# A minibinder for a bacterial serine aminopeptidase S33 domain-containing protein

The starting design is a 63-residue minibinder that lays two helices against its target, a bacterial serine aminopeptidase S33 domain-containing protein.

Target sequence: MENAGYDPFVRGRFPVGVRTIQALDKARGRLFPCEIWYPEAAQPETWPLILFSHHSGGHRRAATFLTTHLCSHGYVVAALDHSEVVAPELARKDGETAEQRAARADAWIASRVPDIHFLLNYLLESEAHLDPARIGLVGHSFGGWTVLEATAAEPRGGAVVALAPGGASNPRPGILQLKLTFAWGRDVPTLYLVAENDTPLPLSGMYELFERTPATKQMVVLRRADHLHFIDNVEQEHEKVRAILLTAELAKMAEEMRPIAELCSGEQAHLFVRGLTLCHMDAVLKGHQEAQRFLSGDIQGELAARGVDAFLHQP

Starting design: GEAEIRLEIRGFERFMAYAKMLIRQVRDDADDPEDEDTVHDVNFIAFTLDILENLSDMLQAML

Here is the predicted structure of the unmutated complex.
């Protein structure tokens, strides 16, 4: 008999299979590499599906710490390389003017929600053993914007997790300005997981998005974390960006991005993200009562017991 | 002042040159620069370059 209580932070019981497929979108002429993480079970089951949307400059494997964890708990998880990665007509070109760069950004934005809609249609047609009534969306940064915006246009999405999403009114100068409509017309339970010291997307903007969300919602803030604490290889990727952006001569902007040594570890961030994301998906897509109780209970205490310093946003 | 803005623009140009050098190094170190892992690494750096170019354009507009 299993006596352990519900613990969304530990790896689940299923071995994780992984395959890459090439999904052709004939309507837009785009060939999408798609990663599929699937539970390896002794007998076939029908699985809930989670789609992951990556950040700007990211790719389908940007958050494997998360996708493998979800899969080990009995979810099929899928992510594609978004249109701006694969479509030559969306590629950055040498010598772009500011107007050309802005037009390219607009084209990237316009492609994101159609990418989600395409991927969902493709998988539901091509993959056996998916439950079309249990679909979750999770995304980071631009991908966080993507899943929030897709919820208005994609009625099959039943649960959303937004990881440091774009779309607030106050991104740091130079950062892509995104707009959210929040024209959902239905209650899609939404979890915000955000970073206290997010350099490009300040915490006050996350509070703005949370307030505007027209659904059952919760937000948890990871202390001493920045924008890239939500991906694989946190320390390496954070310092790579910091090395490029660091400047005493660019004045105050470079001073705002703290060295990784002053921030929480990637391992602490990964516990935070994978445990709470799983808990939300279990609560909403599986009706899991222990997951529901976890989310209504002492989340901060449960995180602190695991060495994760976080707080709940209380409006 | 104008002198301070011009100093900041030179700083962005220096970091943009650094970002371009990193992209070239990633591609030169790869066995196949069109390999998807290399493309992914380049795209990550190139997104940062877009931010720097936007900031430089904003400062130029102040002159």
């Amino acid at each position: 008999m299993e006596n352990a209580g519900y613990d969304p932070f530990v790896r689940g019981r299923f071995p994780v299979g992984v395959r890459t497929i090439q999904a052709l979108d004939k309507a837009r002429g785009r060939l999408f590499p798609c990663e599929i993480w699937y539970p390896e079970a002794a007998q076939p089951e029908t699985w809930p599906l989670i789609l992951f949307s990556h950040h700007s400059g990211g790719h389908r494997r940007a958050a494997t710490f998360l996708t493998t964890h979800l899969c080990s708990h009995g979810y099929v998880v899928a992510a594609l390389d978004h249109s701006e990665v694969v479509a030559p007509e969306l590629a950055r070109k040498d010598g772009e003017t500011a107007e050309q760069r802005a037009a390219r950004a607009d084209a990237w934005i316009a492609s994101r929600v159609p990418d989600i809609h395409f991927l969902l249609n493709y998988l539901l047609e091509s993959e056996a053993h998916l439950d079309p009534a249990r679909i979750g969306l999770v995304g980071h940064s631009f991908g966080g914007w993507t899943v929030l915006e897709a919820t208005a246009a994609e009625p099959r999405g039943g649960a959303v997790v937004a990881l440091a999403p774009g779309g607030a009114s106050n991104p740091r100068p130079g950062i892509l300005q995104l707009k959210l409509t929040f024209a959902w017309g239905r209650d899609v339970p939404t979890l915000y997981l955000v970073a206290e010291n997010d350099t490009p997307l300040p915490l006050s903007g996350m509070y703005e998005l949370f307030e505007r969300t027209p659904a059952t919602k919760q937000m948890v803030v990871l202390r001493r974390a920045d924008h890239l604490h939500f991906i694989d290889n946190v320390e390496q990727e954070h310092e790579k960006v910091r090395a490029i952006l660091l400047t005493a001569e660019l004045a105050k902007m470079a001073e705002e991005m703290r060295p990784i040594a002053e921030l929480c570890s990637g391992e602490q961030a990964h516990l935070f993200v994978r445990g709470l994301t799983l808990c939300h998906m279990d609560a909403v897509l599986k009706g899991h009562q222990e997951a529901q109780r976890f989310l209504s209970g002492d989340i901060q205490g449960e995180l602190a017991a695991r060495g994760v310093d976080a707080f709940l946003h209380q409006p | 002042g104008e002198a301070e803005i011009r100093l900041e623009i030179r700083g962005f140009e220096r970091f943009m040159a650094y970002a371009k050098m990193l992209i070239r190094q990633v591609r030169d170190d790869a066995d196949d620069p069109e390999d998807e892992d290399t493309v992914h690494d380049v795209n990550f750096i190139a997104f940062t370059l877009d931010i720097l170019e936007n900031l430089s354009d904003m400062l130029q507009a102040m002159l």

Helix 1 rests near target Leu250. Helix 2 supplies most of the interface, running from target Arg60 and Arg61, past a nonpolar patch around Ile244, to Arg101 and the Pro173 loop. All structures, and all judgments of whether a swap strengthens, weakens or preserves binding, are computed rather than measured. Each step makes one swap in the reference, the best design so far.

## Helix 1 beside target Leu250

Step 1 puts leucine in place of Phe12, and the variant is predicted to bind the target better. Both side chains lie against target Leu250, so a smaller nonpolar group appears sufficient. Elsewhere, binder Asp57 reaches target Ala98, while binder Glu53 and Asn54 lose polar bonds to target Arg101. These shifts do not readily explain the gain. Leu12 is carried forward.

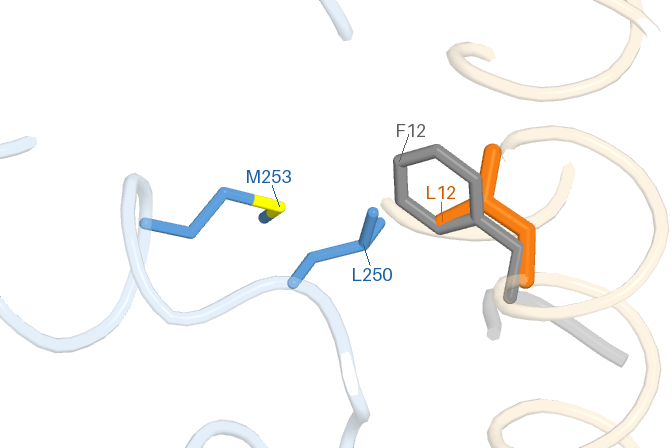
Leucine (orange) in place of Phe12 (gray), with target Leu250 and Met253 in blue. Throughout, dashed lines are the polar contacts of just the one model drawn; a bond that most other predictions lack is treated as absent in the text.

## The later turns of helix 2

In step 2, with serine in place of Asp57, predicted affinity goes down. Aspartate touches target Ala98 and forms a salt bridge with Arg101, whereas serine offers only a hydrogen bond to that arginine. Binder Phe44 also parts from target His55 and Glu237, so the cost may come from the lost charge, the wider shift or both. Asp57 stays.

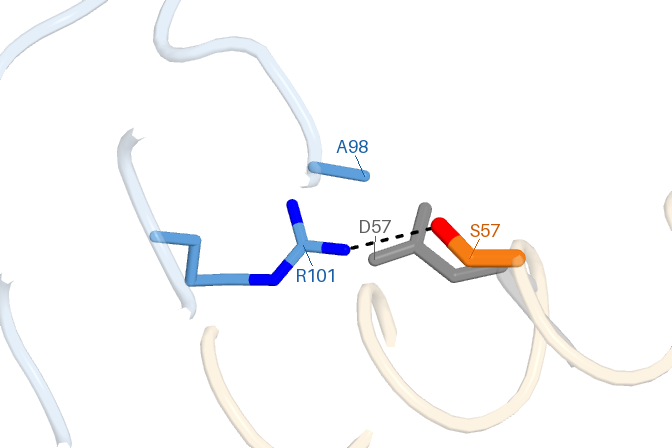
Serine in place of Asp57, with target Ala98 and Arg101.

Carrying glutamine in place of Asn54, the step 3 binder is expected to bind worse than the reference. Both amides sit against target Gly174, but only asparagine hydrogen-bonds to its backbone. The extra methylene probably pushes the amide out of register, and Asn54 is retained.

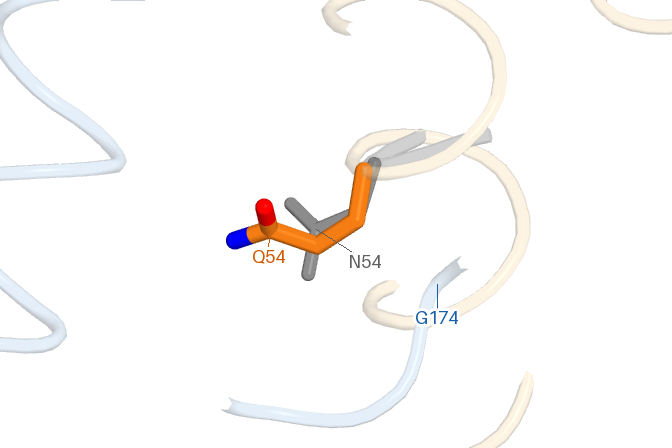
Glutamine in place of Asn54, with target Gly174.

Step 4 builds a variant from the reference with alanine in place of Phe47, and it is the stronger predicted binder. The ring rests on target Ser56, while alanine only grazes Ser56, Gly57 and Arg92. Binder Asn43 now meets target Gly57 and hydrogen-bonds to Arg92, suggesting that less bulk lets the helix settle against these loops. Ala47 joins Leu12 in the reference.

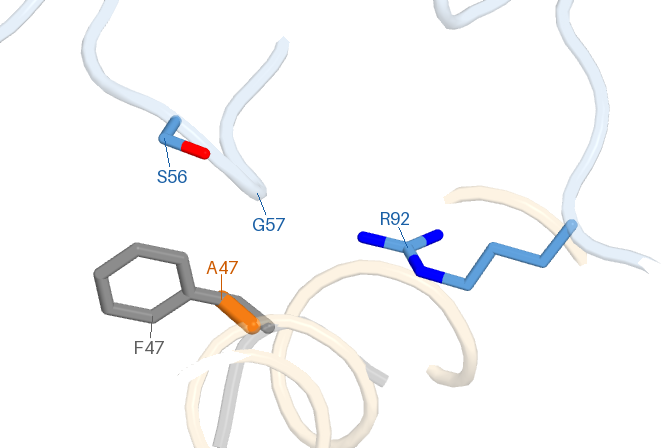
Alanine in place of Phe47, with target Ser56, Gly57 and Arg92.

## Helix 1 beside target Ala248

With tyrosine in place of Phe15 in step 5, modelled affinity is maintained. Phenylalanine contacts target Thr247, Ala248 and Leu250. Tyrosine keeps Ala248 and Leu250, and its hydroxyl finds no hydrogen-bond partner on the target, which may be why it adds nothing. The reference is unchanged.

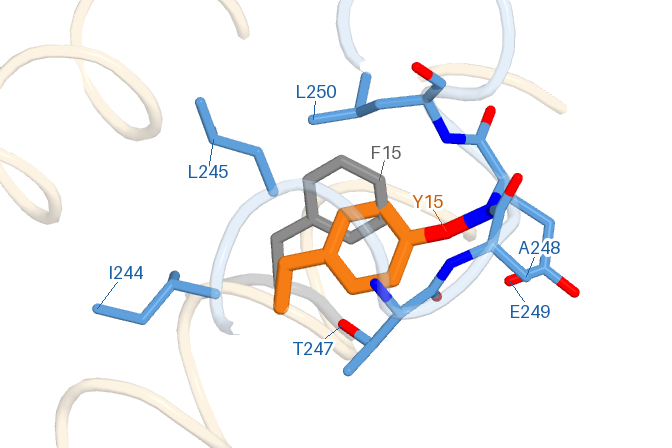
Tyrosine in place of Phe15, with target Thr247, Ala248 and Leu250.

## Helix 2 along target Arg60, Arg61 and Arg92

Step 6 puts histidine in place of Glu36, and the variant is predicted to bind far worse. Glutamate forms salt bridges with target Arg60 and Arg61. Histidine hydrogen-bonds to both but is mostly uncharged. The bridge from binder Asp37 to target Arg61 also goes, as does the hydrogen bond from binder His40 to target Asp81. Charge pairing seems to anchor this end of the helix, and Glu36 stays.

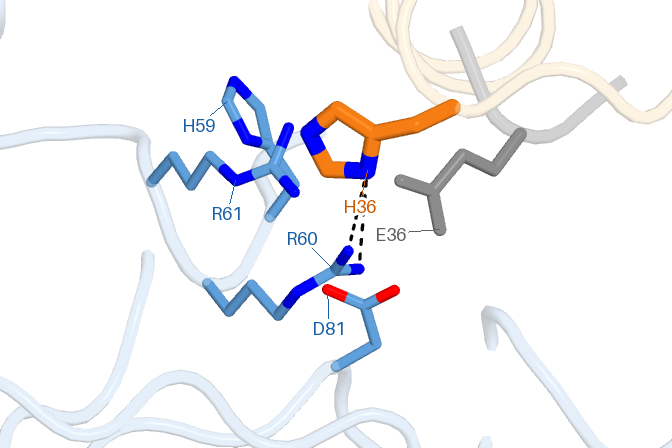
Histidine in place of Glu36, with target His59, Arg60, Arg61 and Asp81.

In step 7, with glutamine in place of Asp50, computed affinity holds steady. Salt bridges to target Arg92 and Arg104 give way to a hydrogen bond with Arg104 and contact with Trp108. Binder Glu53 takes over the pairing with target Arg92, which may offset the loss. The swap is not kept.

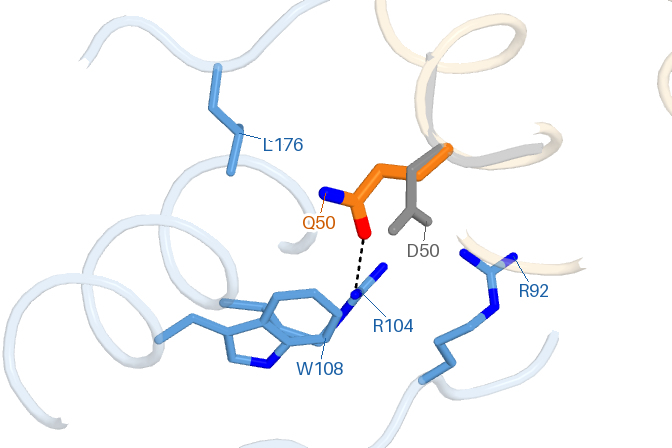
Glutamine in place of Asp50, with target Arg92, Arg104 and Trp108.

Carrying asparagine in place of His40, the step 8 binder is expected to bind like the reference. Asparagine preserves the contact with target His59 but drops the hydrogen bond to Asp81, so that bond alone appears to matter little. His40 remains.

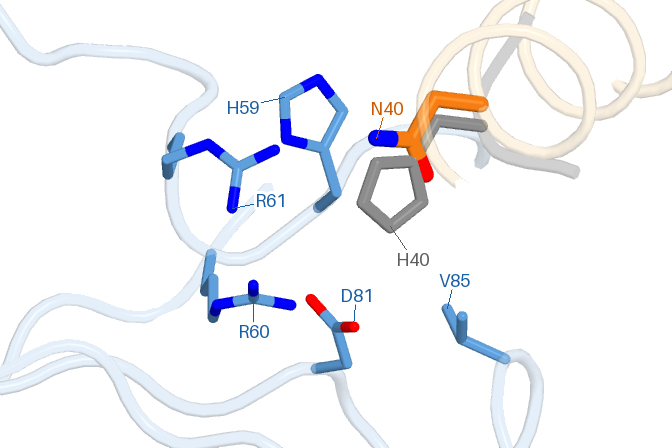
Asparagine in place of His40, with target His59 and Asp81.

Step 9 builds a variant with tryptophan in place of Asn43, and it is by far the weaker predicted binder. Asparagine touches target Gly57 and hydrogen-bonds to Arg92. Tryptophan spreads across target Gly57, Gly58, Glu84, Val85, Arg92 and Trp108, bonding to the Gly58 backbone instead. Despite the broader contact, the indole may crowd the loops or shield charged groups from water. Asn43 stays.

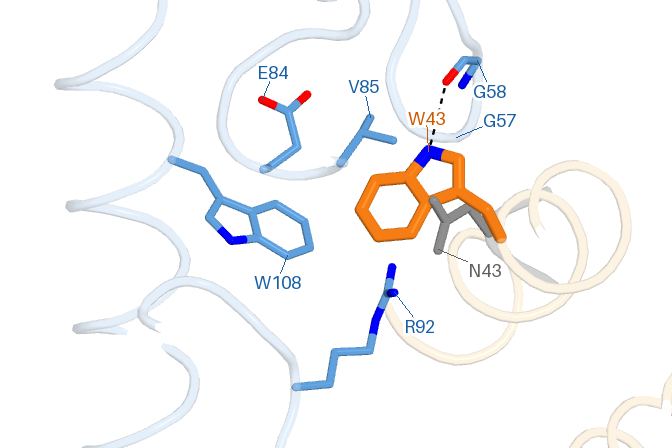
Tryptophan in place of Asn43, with target Gly57, Gly58, Glu84, Val85, Arg92 and Trp108.

## Both helices around target Ile244

With alanine in place of Phe15 in step 10, modelled affinity increases over the reference. The ring's contacts with target Thr247, Ala248 and Leu250 become a methyl's contacts with Ile244 and Ala248. Binder Ala19 also reaches target Ile244, and binder Leu7 replaces Leu12 against target Leu250. Removing the ring plausibly lets helix 1 reseat, which tyrosine would not allow. Ala15 is carried forward.

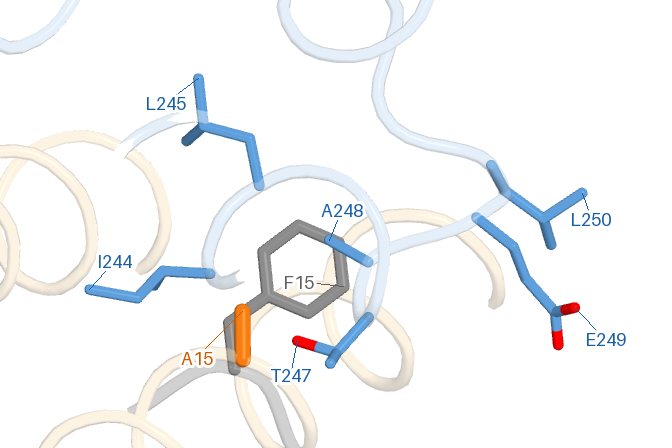
Alanine in place of Phe15, with target Ile244, Thr247, Ala248 and Leu250.

Step 11 puts isoleucine in place of Thr48, and the variant is predicted to bind about the same. Isoleucine keeps threonine's contact with target Ile244 and adds Val241, as suits a nonpolar patch. However, binder Ala19 leaves target Ile244, among other shifts, so gains and losses may cancel. Thr48 remains.

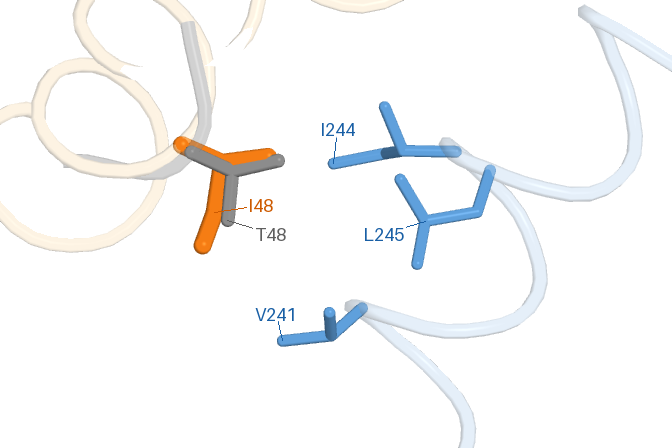
Isoleucine in place of Thr48, with target Val241, Ile244 and Leu245.

## Helix 2 at target Arg101 and the Pro173 loop

In step 12, with serine again in place of Asp57, predicted affinity holds steady. As in step 2, a hydrogen bond to target Arg101 replaces the salt bridge and the Ala98 contact. Here, with binder Ala15 and Ala47 present, no other contacts change, suggesting that the earlier penalty depends on the surrounding design. The reference keeps Asp57.

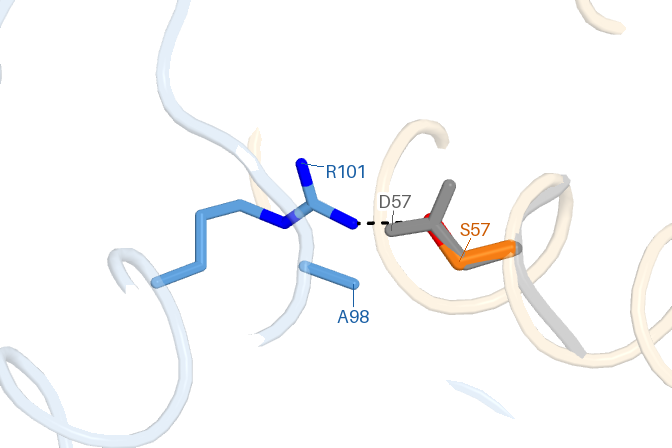
Serine in place of Asp57, beside target Ala98 and Arg101.

Carrying threonine in place of Ile51, the step 13 binder is expected to match the reference in affinity. Both beta-branched side chains lie against target Gly174 and Ile175, so the smaller, more polar one apparently covers this spot adequately. Ile51 stays.

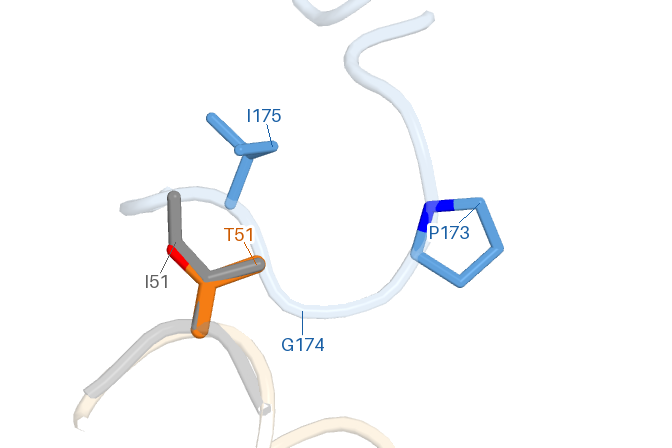
Threonine in place of Ile51, with target Pro173, Gly174 and Ile175.

## Helix 1 beside target Glu249

Step 14 builds a variant with asparagine in place of Arg14, and its predicted binding is neither stronger nor weaker. Arginine forms a salt bridge with target Glu249, whereas asparagine merely brushes Thr247. Binder Ala15 also loses touch with target Ile244. The bridge seems to contribute little, perhaps because water competes for it. Arg14 is retained.

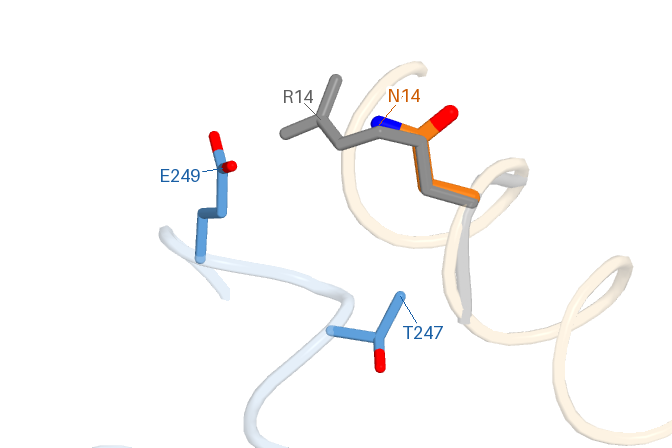
Asparagine in place of Arg14, with target Thr247 and Glu249.

## The whole interface

The best design comes from step 10 and carries Leu12, Ala15 and Ala47. It is predicted to bind far better than the start, and its interface is modelled with confidence.

Final design: GEAEIRLEIRGLERAMAYAKMLIRQVRDDADDPEDEDTVHDVNFIAATLDILENLSDMLQAML

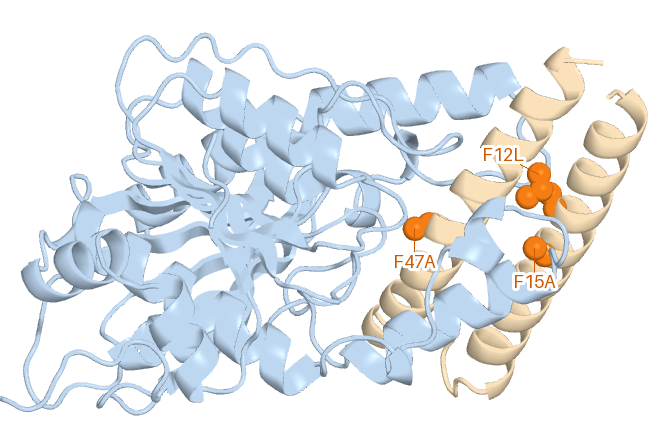
The final complex, with the target pale blue, the binder pale orange and the side chains that differ from the start as orange spheres.

The predictions favor an acidic side chain at binder position 36, facing target Arg60 and Arg61, and a short amide at 54 for the backbone of target Gly174. They also favor modest size, with alanine at binder positions 15 and 47 and leucine at 12. Binder Phe44 sits against target Leu228 and Val241, but no swap tests it.

Binder positions 14, 40, 48, 50 and 51 each tolerate the one alternative tried, while the value of aspartate at 57 depends on context. The swaps to avoid are histidine at 36, tryptophan at 43 and, less severely, glutamine at 54. Overall, the modelled target prefers charge pairing at Arg60 and Arg61 and compact side chains against its loops.